The target is a cupin 2 conserved barrel domain-containing protein from the Parcubacteria group: MVKKYDRHVLHENPKIEVVHIKWPPGAESRPHDHGKSYGKVKVLSGKVFQLVFDKKTKKFLRRDVMVAGDVMIETPDLIHIMGNDSKTEIAETLHVYTPKLVMKYYSLAMFKWPGMPKLKKKRRRKSWPPKENLTKKWGPKL

The starting design is a 94-residue minibinder: SREALERRVRELFAEVKRLYAAAMRERTLPAVRAFRQGVRRFFNAAQLVFDPDDIRLATDSGLRVESAAEMQIEVRRLRRELLRAAGLSPDDDQ

In silico complex, binder last:
């Protein structure tokens, strides 16, 4: 289960977007890019990770771990997933994008990386024949 | 000037911290009101730092977009803590 992160826009206009994000333990973003924007991300507290993918090929490039005080640059040629690298503490990040951010989201199914959680297949319950094999009724029984 | 704006923002940030400490110590509504006025003055000044012409991401010798944003984050935290301690609802106006 992926916990949501809390995104607060401090300022935005066409030339710049300034965002503060709180990452509870277990929080992760979806795979996304940053459009034509360059981004500067500073870790304010805690520990975060990112999974970096090539935008053209979707190939996994690297996993980065960053701690309080670390800064990184996001570029238009990459897709990433960012998240909290701690199971117990909140992380906080400050993001500055130029120009204003326009993100494109990608399906998680398009990506593979080392240590990726495996999808659990839903087990199909075997049932007595009348329930599965004939006509299904819709709506409440009574 | 740009330098004067950055100096004023830092001064207003320091004033917010002083007013916070005073309000937490005194626990009076006048002290809370003085703190809220200080916060408003700080936010108004800090927003001017986000001028569109200041779009560079690199750090130089003055107050930067990052520094102003970090101060805003801290001021929002102080306001939330003080209002909670005073039994008031947090203000989500920034």
């Amino acid at each position: 289960m992926v916990k949501k992160y809390d995104r607060h826009v401090l300022h935005e206009n066409p030339k710049i977007e300034v965002v503060h994000i709180k990452w509870p333990p277990g929080a992760e973003s979806r795979p996304h890019d940053h459009g034509k924007s360059y981004g500067k991300v500073k870790v304010l507290s805690g520990k975060v990770f990112q999974l970096v993918f090539d935008k053209k090929t979707k190939k996994f490039l690297r996993r980065d771990v960053m701690v309080a005080g670390d800064v990184m640059i996001e570029t238009p040629d990459l897709i990433h997933i960012m998240g909290n690298d701690s199971k117990t503490e909140i992380a906080e990040t400050l993001h500055v994008y130029t120009p204003k951010l326009v993100m494109k989201y990608y399906s998680l199914a398009m990506f593979k990386w080392p240590g990726m959680p495996k999808l659990k297949k839903k087990r199909r319950r075997k049932s007595w024949p009348p329930k599965e094999n004939l006509t299904k009724k819709w709506g409440p029984k009574l | 000037s740009r330098e004067a704006l950055e100096r004023r923002v830092r001064e207003l940030f320091a004033e917010v911290k002083r007013l916070y400490a005073a309000a937490m110590r005194e626990r009076t509504l006048p002290a809370v009101r003085a703190f809220r006025q200080g916060v408003r003055r700080f936010f108004n000044a800090a927003q001017l730092v986000f001028d569109p012409d200041d779009i560079r991401l690199a750090t130089d010798s003055g107050l930067r977009v990052e520094s102003a944003a970090e101060m805003q984050i801290e001021v929002r935290r102080l306001r939330r803590e003080l209002l909670r301690a005073a039994g008031l609802s947090p203000d989500d106006d920034q």

The site lies mostly on the target's strands, where hydrophobic Leu10, Ile16, Leu94 and Val96 sit among His8, His11, Lys40 and Lys42. The binder faces it mainly with its fourth helix and the stretch from Gln47 to Leu57. All structures and outcomes here are model predictions, untested by experiment. Each design mutates the baseline, the best binder so far.

Do Ala58→Gly and Gly62→Tyr push predicted affinity up or down? Up. In the fourth helix, Tyr62 replaces a residue with no steady contact, packing against the target's Lys40 and Val96 and hydrogen-bonding to their backbone. Loop position 58 stays out of contact, so the tyrosine is the likelier cause, though it is not tested alone. Both mutations enter the baseline.

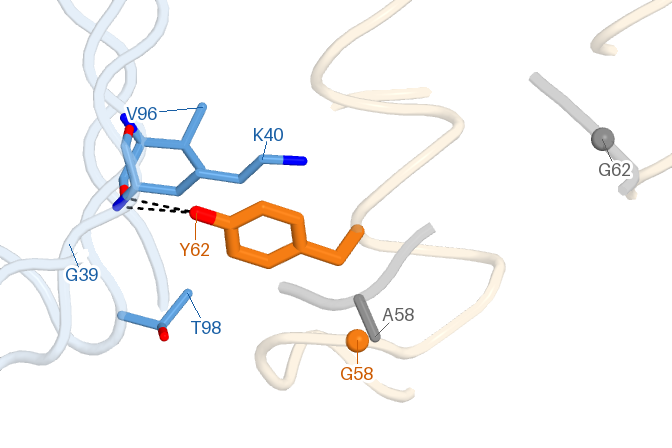
Gly62→Tyr and Ala58→Gly by the target's Gly39, Lys40, Val96 and Thr98, with old side chains gray, new ones orange and target residues blue. Each close-up shows one of several predicted models, with close polar atoms joined by dashes; the description keeps to bonds found in a majority of the models.

Do Phe50→Arg and Ile73→Ser compromise predicted binding? Yes, severely, and the model cannot place the binder reliably. Loop residue Phe50 rests on the target's His11, and the fourth helix's Ile73 on the target's Leu10 and His20. Swapping both for polar side chains probably removes too much hydrophobic contact.

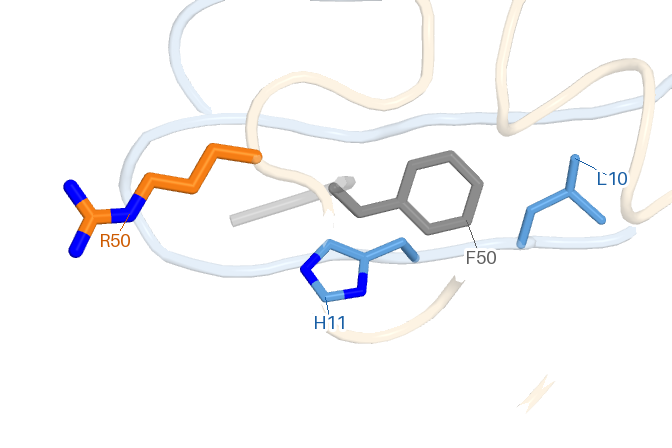
Phe50→Arg overlaid on the earlier pose, near the target's Leu10 and His11.

What does Val65→Tyr mean for binding? It is predicted to reduce it. Valine in the fourth helix touches the target's Ile16 and Val96, whereas tyrosine keeps only Ile16. Contacts gained elsewhere do not compensate, suggesting that the ring is too bulky here.

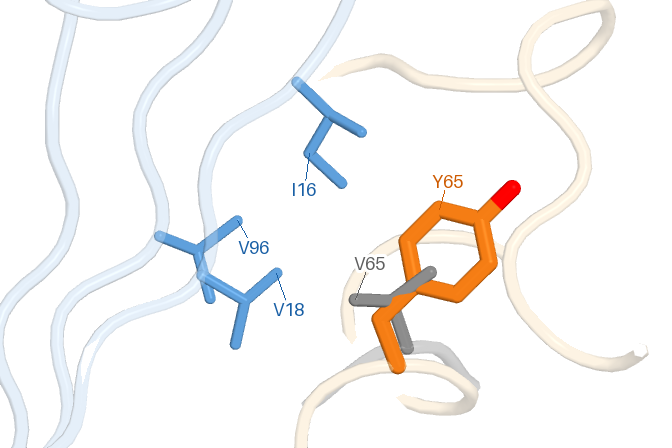
Val65→Tyr beside the target's Ile16, Val18 and Val96.

Which way does Phe50→Ile move modelled affinity? Neither way, it seems. Isoleucine leans on the target's His11 as phenylalanine does, so this contact apparently needs no aromatic ring. The baseline keeps Phe50.

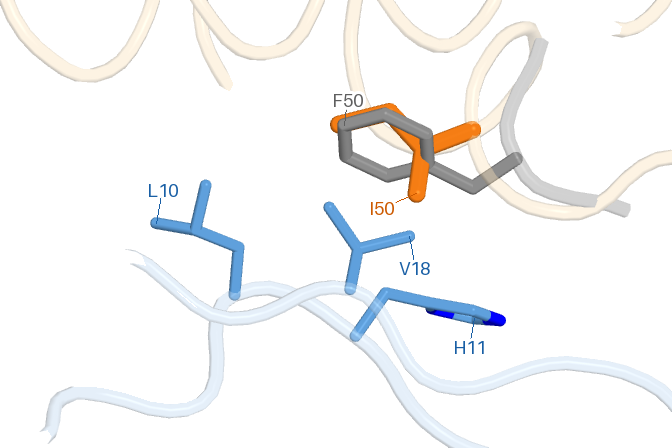
Phe50→Ile near the target's Leu10, His11 and Val18.

Do Phe50→Trp and Leu57→Thr harm predicted binding? Yes, greatly. Tryptophan keeps the target's His11 and reaches Val18, but in the third helix, the shorter threonine loses leucine's hold on the target's Lys40 and Ile73. The binder shifts, and its Glu70 stops packing on the target's Lys42. The lost leucine contacts are a plausible cause, though tryptophan's bulk may contribute.

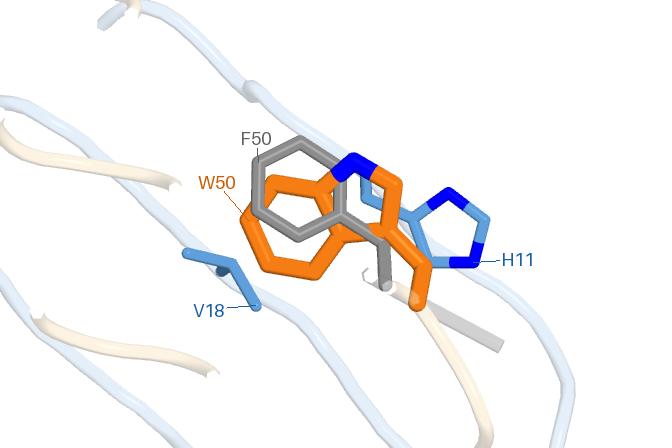
Phe50→Trp with the target's His11 and Val18.

What is the expected consequence of Ser61→Leu? Essentially unaltered binding. Neither side chain at this fourth-helix position makes steady contact. The binder's Glu66 gains a salt bridge to the target's Lys42 and packing on Leu94, without evident benefit, and the baseline stands.

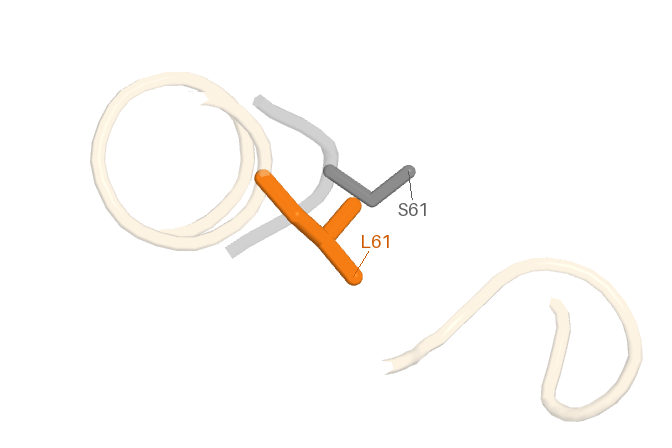
Ser61→Leu, with no target residue close enough to draw.

Do Leu63→Tyr and Arg77→Lys raise or lower predicted affinity? Neither, apparently. Both lie in the fourth helix, where position 63 only grazes the target's Lys40 before and after. Lys77 forms a salt bridge with the target's Glu92 that arginine lacked, perhaps too exposed to add much. Neither mutation is kept.

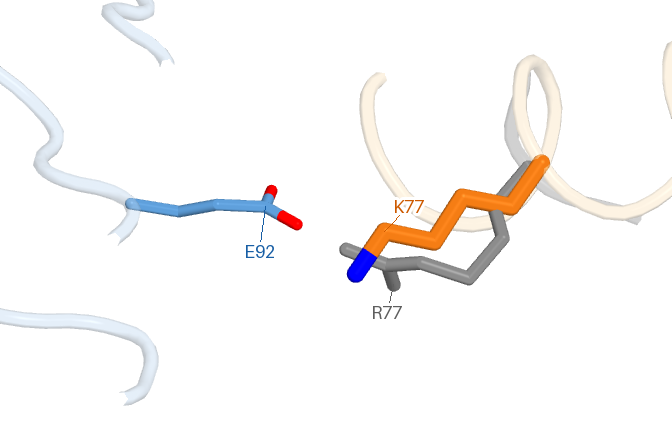
Arg77→Lys and the target's Glu92.

Does Ala69→Val weaken modelled binding? Yes, sharply, leaving no dependable binding arrangement. Alanine packs against the target's Leu94 from the middle of the fourth helix. The fit is probably too close for valine's two extra methyl groups.

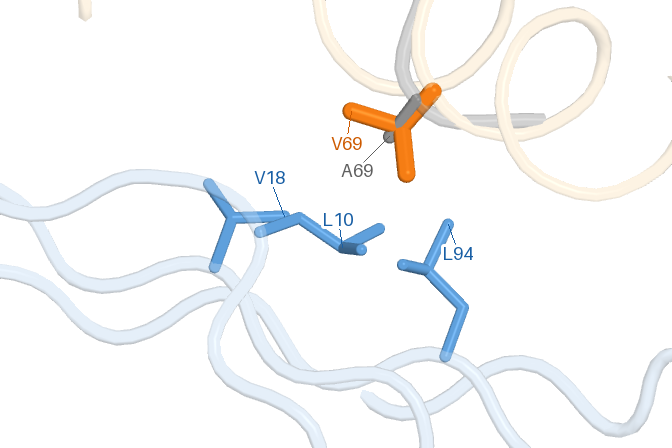
Ala69→Val among the target's Leu10, Val18 and Leu94.

How does binding respond to Ile73→Glu with Arg76→Lys? It is predicted to fall steeply, and the binder's placement becomes uncertain. Ile73 covers the target's Leu10 and His20, while Arg76, a turn along, lies against the target's His8. Burying a charge in isoleucine's place is likely costly, but the two effects cannot be separated.

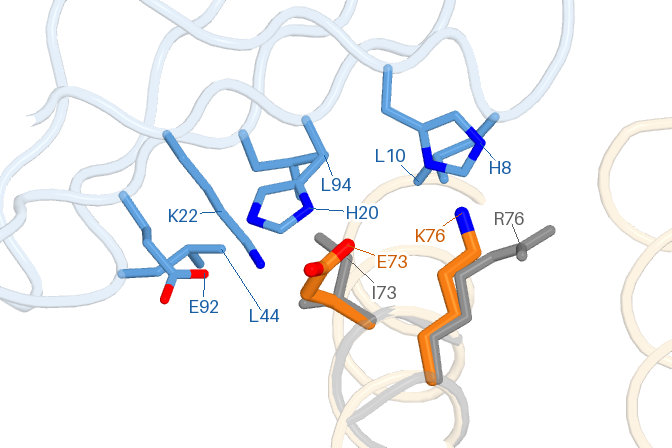
Ile73→Glu and Arg76→Lys overlaid on the earlier pose, near the target's His8, Leu10 and His20.

Do Gln47→Met and Glu70→Asp send predicted affinity up or down? Far down, with no trustworthy pose. Methionine cannot reproduce the hydrogen bond from Gln47, in the second helix, to the target's His11. Aspartate keeps the charge of Glu70 but may be too short to pair with the target's Lys42 and pack on Leu44.

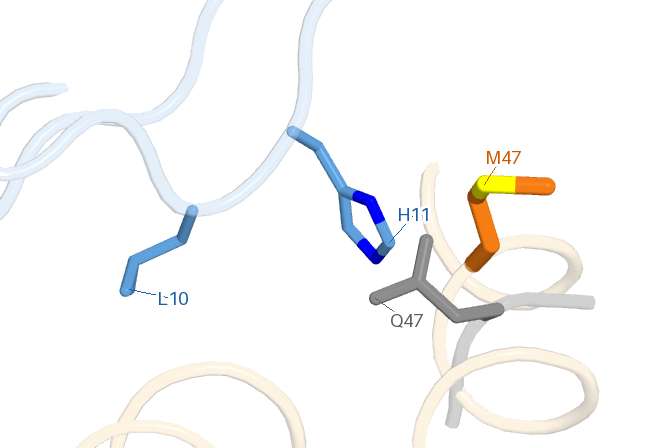
Gln47→Met beside the target's Leu10 and His11.

Do Phe50→Tyr and Glu70→Pro compromise computed binding? Yes. Tyrosine keeps the packing on the target's His11, adds Ile16 and hydrogen-bonds to His11 and Asn13, although the binder's Gln47 loses its own hydrogen bond. Proline gives up glutamate's contacts with the target's Lys42 and Leu44 and may distort the fourth helix, plausibly outweighing those gains.

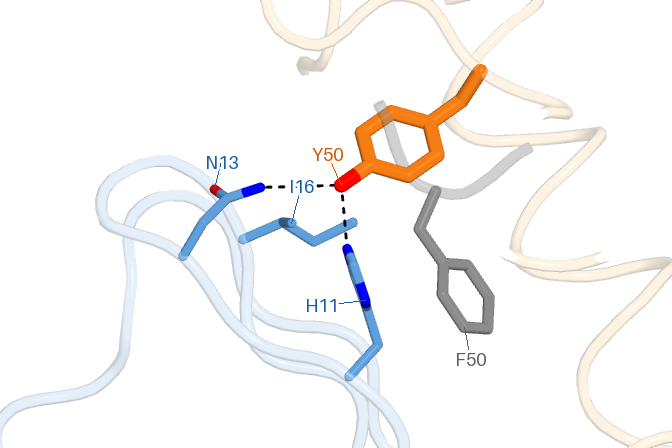
Phe50→Tyr with the target's His11, Asn13 and Ile16.

What follows from Ala69→Asp with Ile73→Leu? Much weaker predicted binding, and no convincing complex. Aspartate puts extra bulk and a charge where alanine meets the target's Leu94, consistent with the tight fit inferred earlier. Leucine also reshapes the side chain facing the target's Leu10 and His20, with an unknown share in the loss.

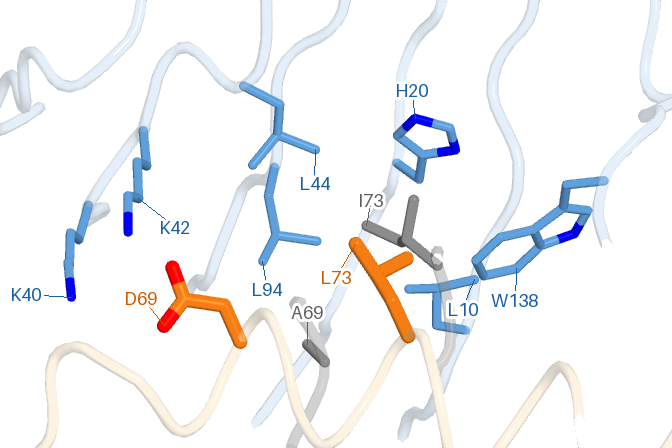
Ala69→Asp and Ile73→Leu near the target's Leu10, His20 and Leu94.

Which way do Arg36→Met and Gln72→Leu move expected affinity? Up. Gln72 in the fourth helix merely brushes the target's Leu10, whereas leucine packs against it, a natural hydrophobic pairing. Position 36 in the second helix makes no steady contact either way, making Leu72 the more plausible contributor. Both join the baseline.

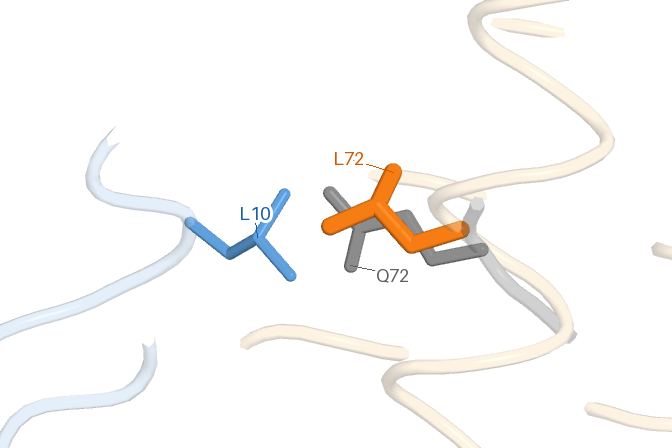
Gln72→Leu and the target's Leu10.

Does Ser61→Leu hurt predicted binding on this updated baseline? No, it is a large improvement, and it is kept. Leu61 still makes no steady contact, but the binder repositions. Its Phe43 now packs on the target's His11 and Val18 and forms a backbone hydrogen bond with Asn13, while its Gln47 and Phe50 leave His11 and its Ile55 leaves the target's Ile16. The effect appears indirect, and the contacts do not explain why the same mutation was neutral earlier.

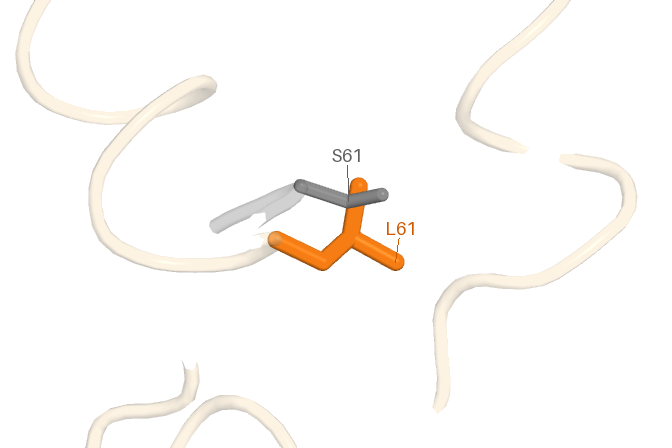
Ser61→Leu, with no target residue within drawing range.

What do Arg40→Pro and Val65→Ala do to binding? They are predicted to reduce it greatly. Ala65 still touches the target's Val96, while Pro40 loses arginine's glancing contact with the target's His11. The binder shifts, its Phe43 lets go, and its Gln47 and Phe50 return to His11. Proline may disrupt the second helix that carries Phe43, though the smaller Ala65 could also matter.

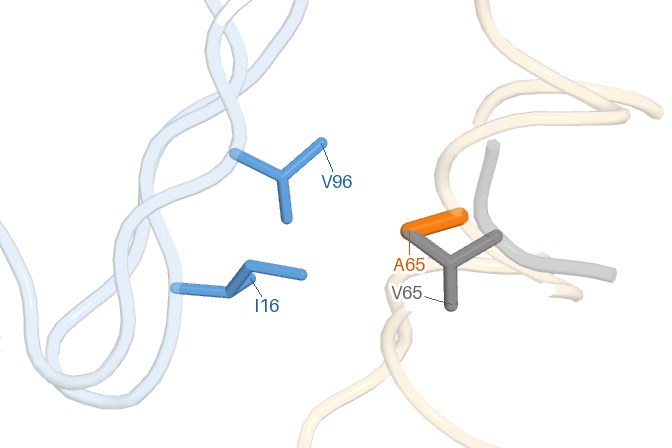
Val65→Ala beside the target's Ile16 and Val96.

Do Ser1→Gly and Met36→Arg lift or lower modelled affinity? Neither, it seems. The binder's first residue and position 36 both stay clear of the target, and its Arg76 trades the target's Leu10 for His8. Methionine thus looks dispensable at 36, although the baseline retains it.

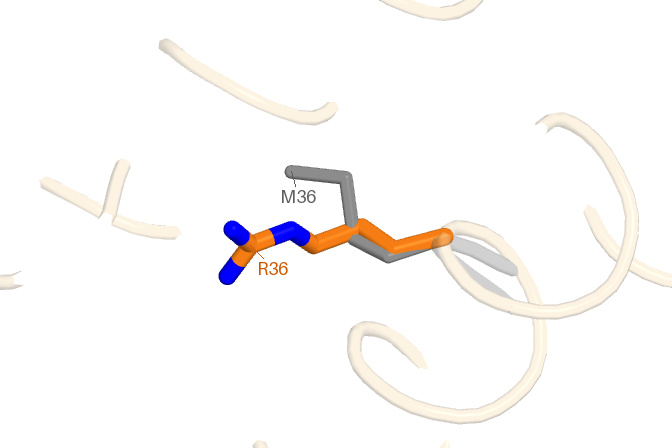
Met36→Arg, with no target residue near enough to show.

Do Arg76→Leu and Arg80→Glu impair predicted binding? No, they roughly match the baseline. Late in the fourth helix, leucine only skims the target's Leu10, where arginine packs. Glutamate removes a positive charge near the target's Lys22 but forms no steady contact. The effects may be small or may cancel, and neither mutation is kept.

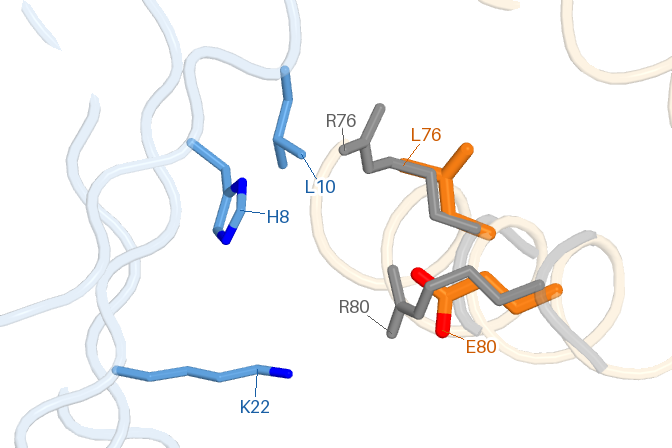
Arg76→Leu and Arg80→Glu near the target's His8, Leu10 and Lys22.

The best design carries Arg36→Met, Ala58→Gly, Ser61→Leu, Gly62→Tyr and Gln72→Leu. It has a confidently modelled interface and is predicted to bind far better than the start: SREALERRVRELFAEVKRLYAAAMRERTLPAVRAFMQGVRRFFNAAQLVFDPDDIRLGTDLYLRVESAAEMLIEVRRLRRELLRAAGLSPDDDQ

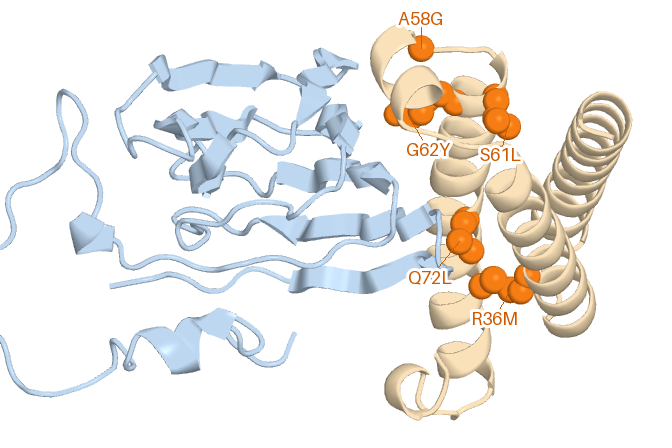
The final complex, with the target pale blue, the binder pale orange and side chains that differ from the start as orange spheres.

For this target, the predictions favor a closely fitted, largely hydrophobic face on the binder's fourth helix. That means Tyr62 against the target's Lys40 and Val96, a compact Val65 on Val96, a tiny Ala69 on Leu94, and Leu72 and Ile73 over Leu10. Beside these, the binder's Glu66 and Glu70 complement the target's Lys42.

They also favor Leu61 in combination with the other retained mutations. In that pose, the binder's aromatic Phe43 covers the target's His11 and Val18, its polar Asn44 hydrogen-bonds to His11 and Asn13, and its hydrophobic Phe50, Pro52 and Ile55 gather around the target's Thr98.

The predictions argue against extra bulk at binder positions 65 and 69. Evidence from paired mutations also cautions against polar residues at 73, shortening Glu70 and putting proline in the contacting helices. Extra contacts alone do not guarantee a predicted gain, and a mutation that looks neutral can be worth revisiting once the baseline changes.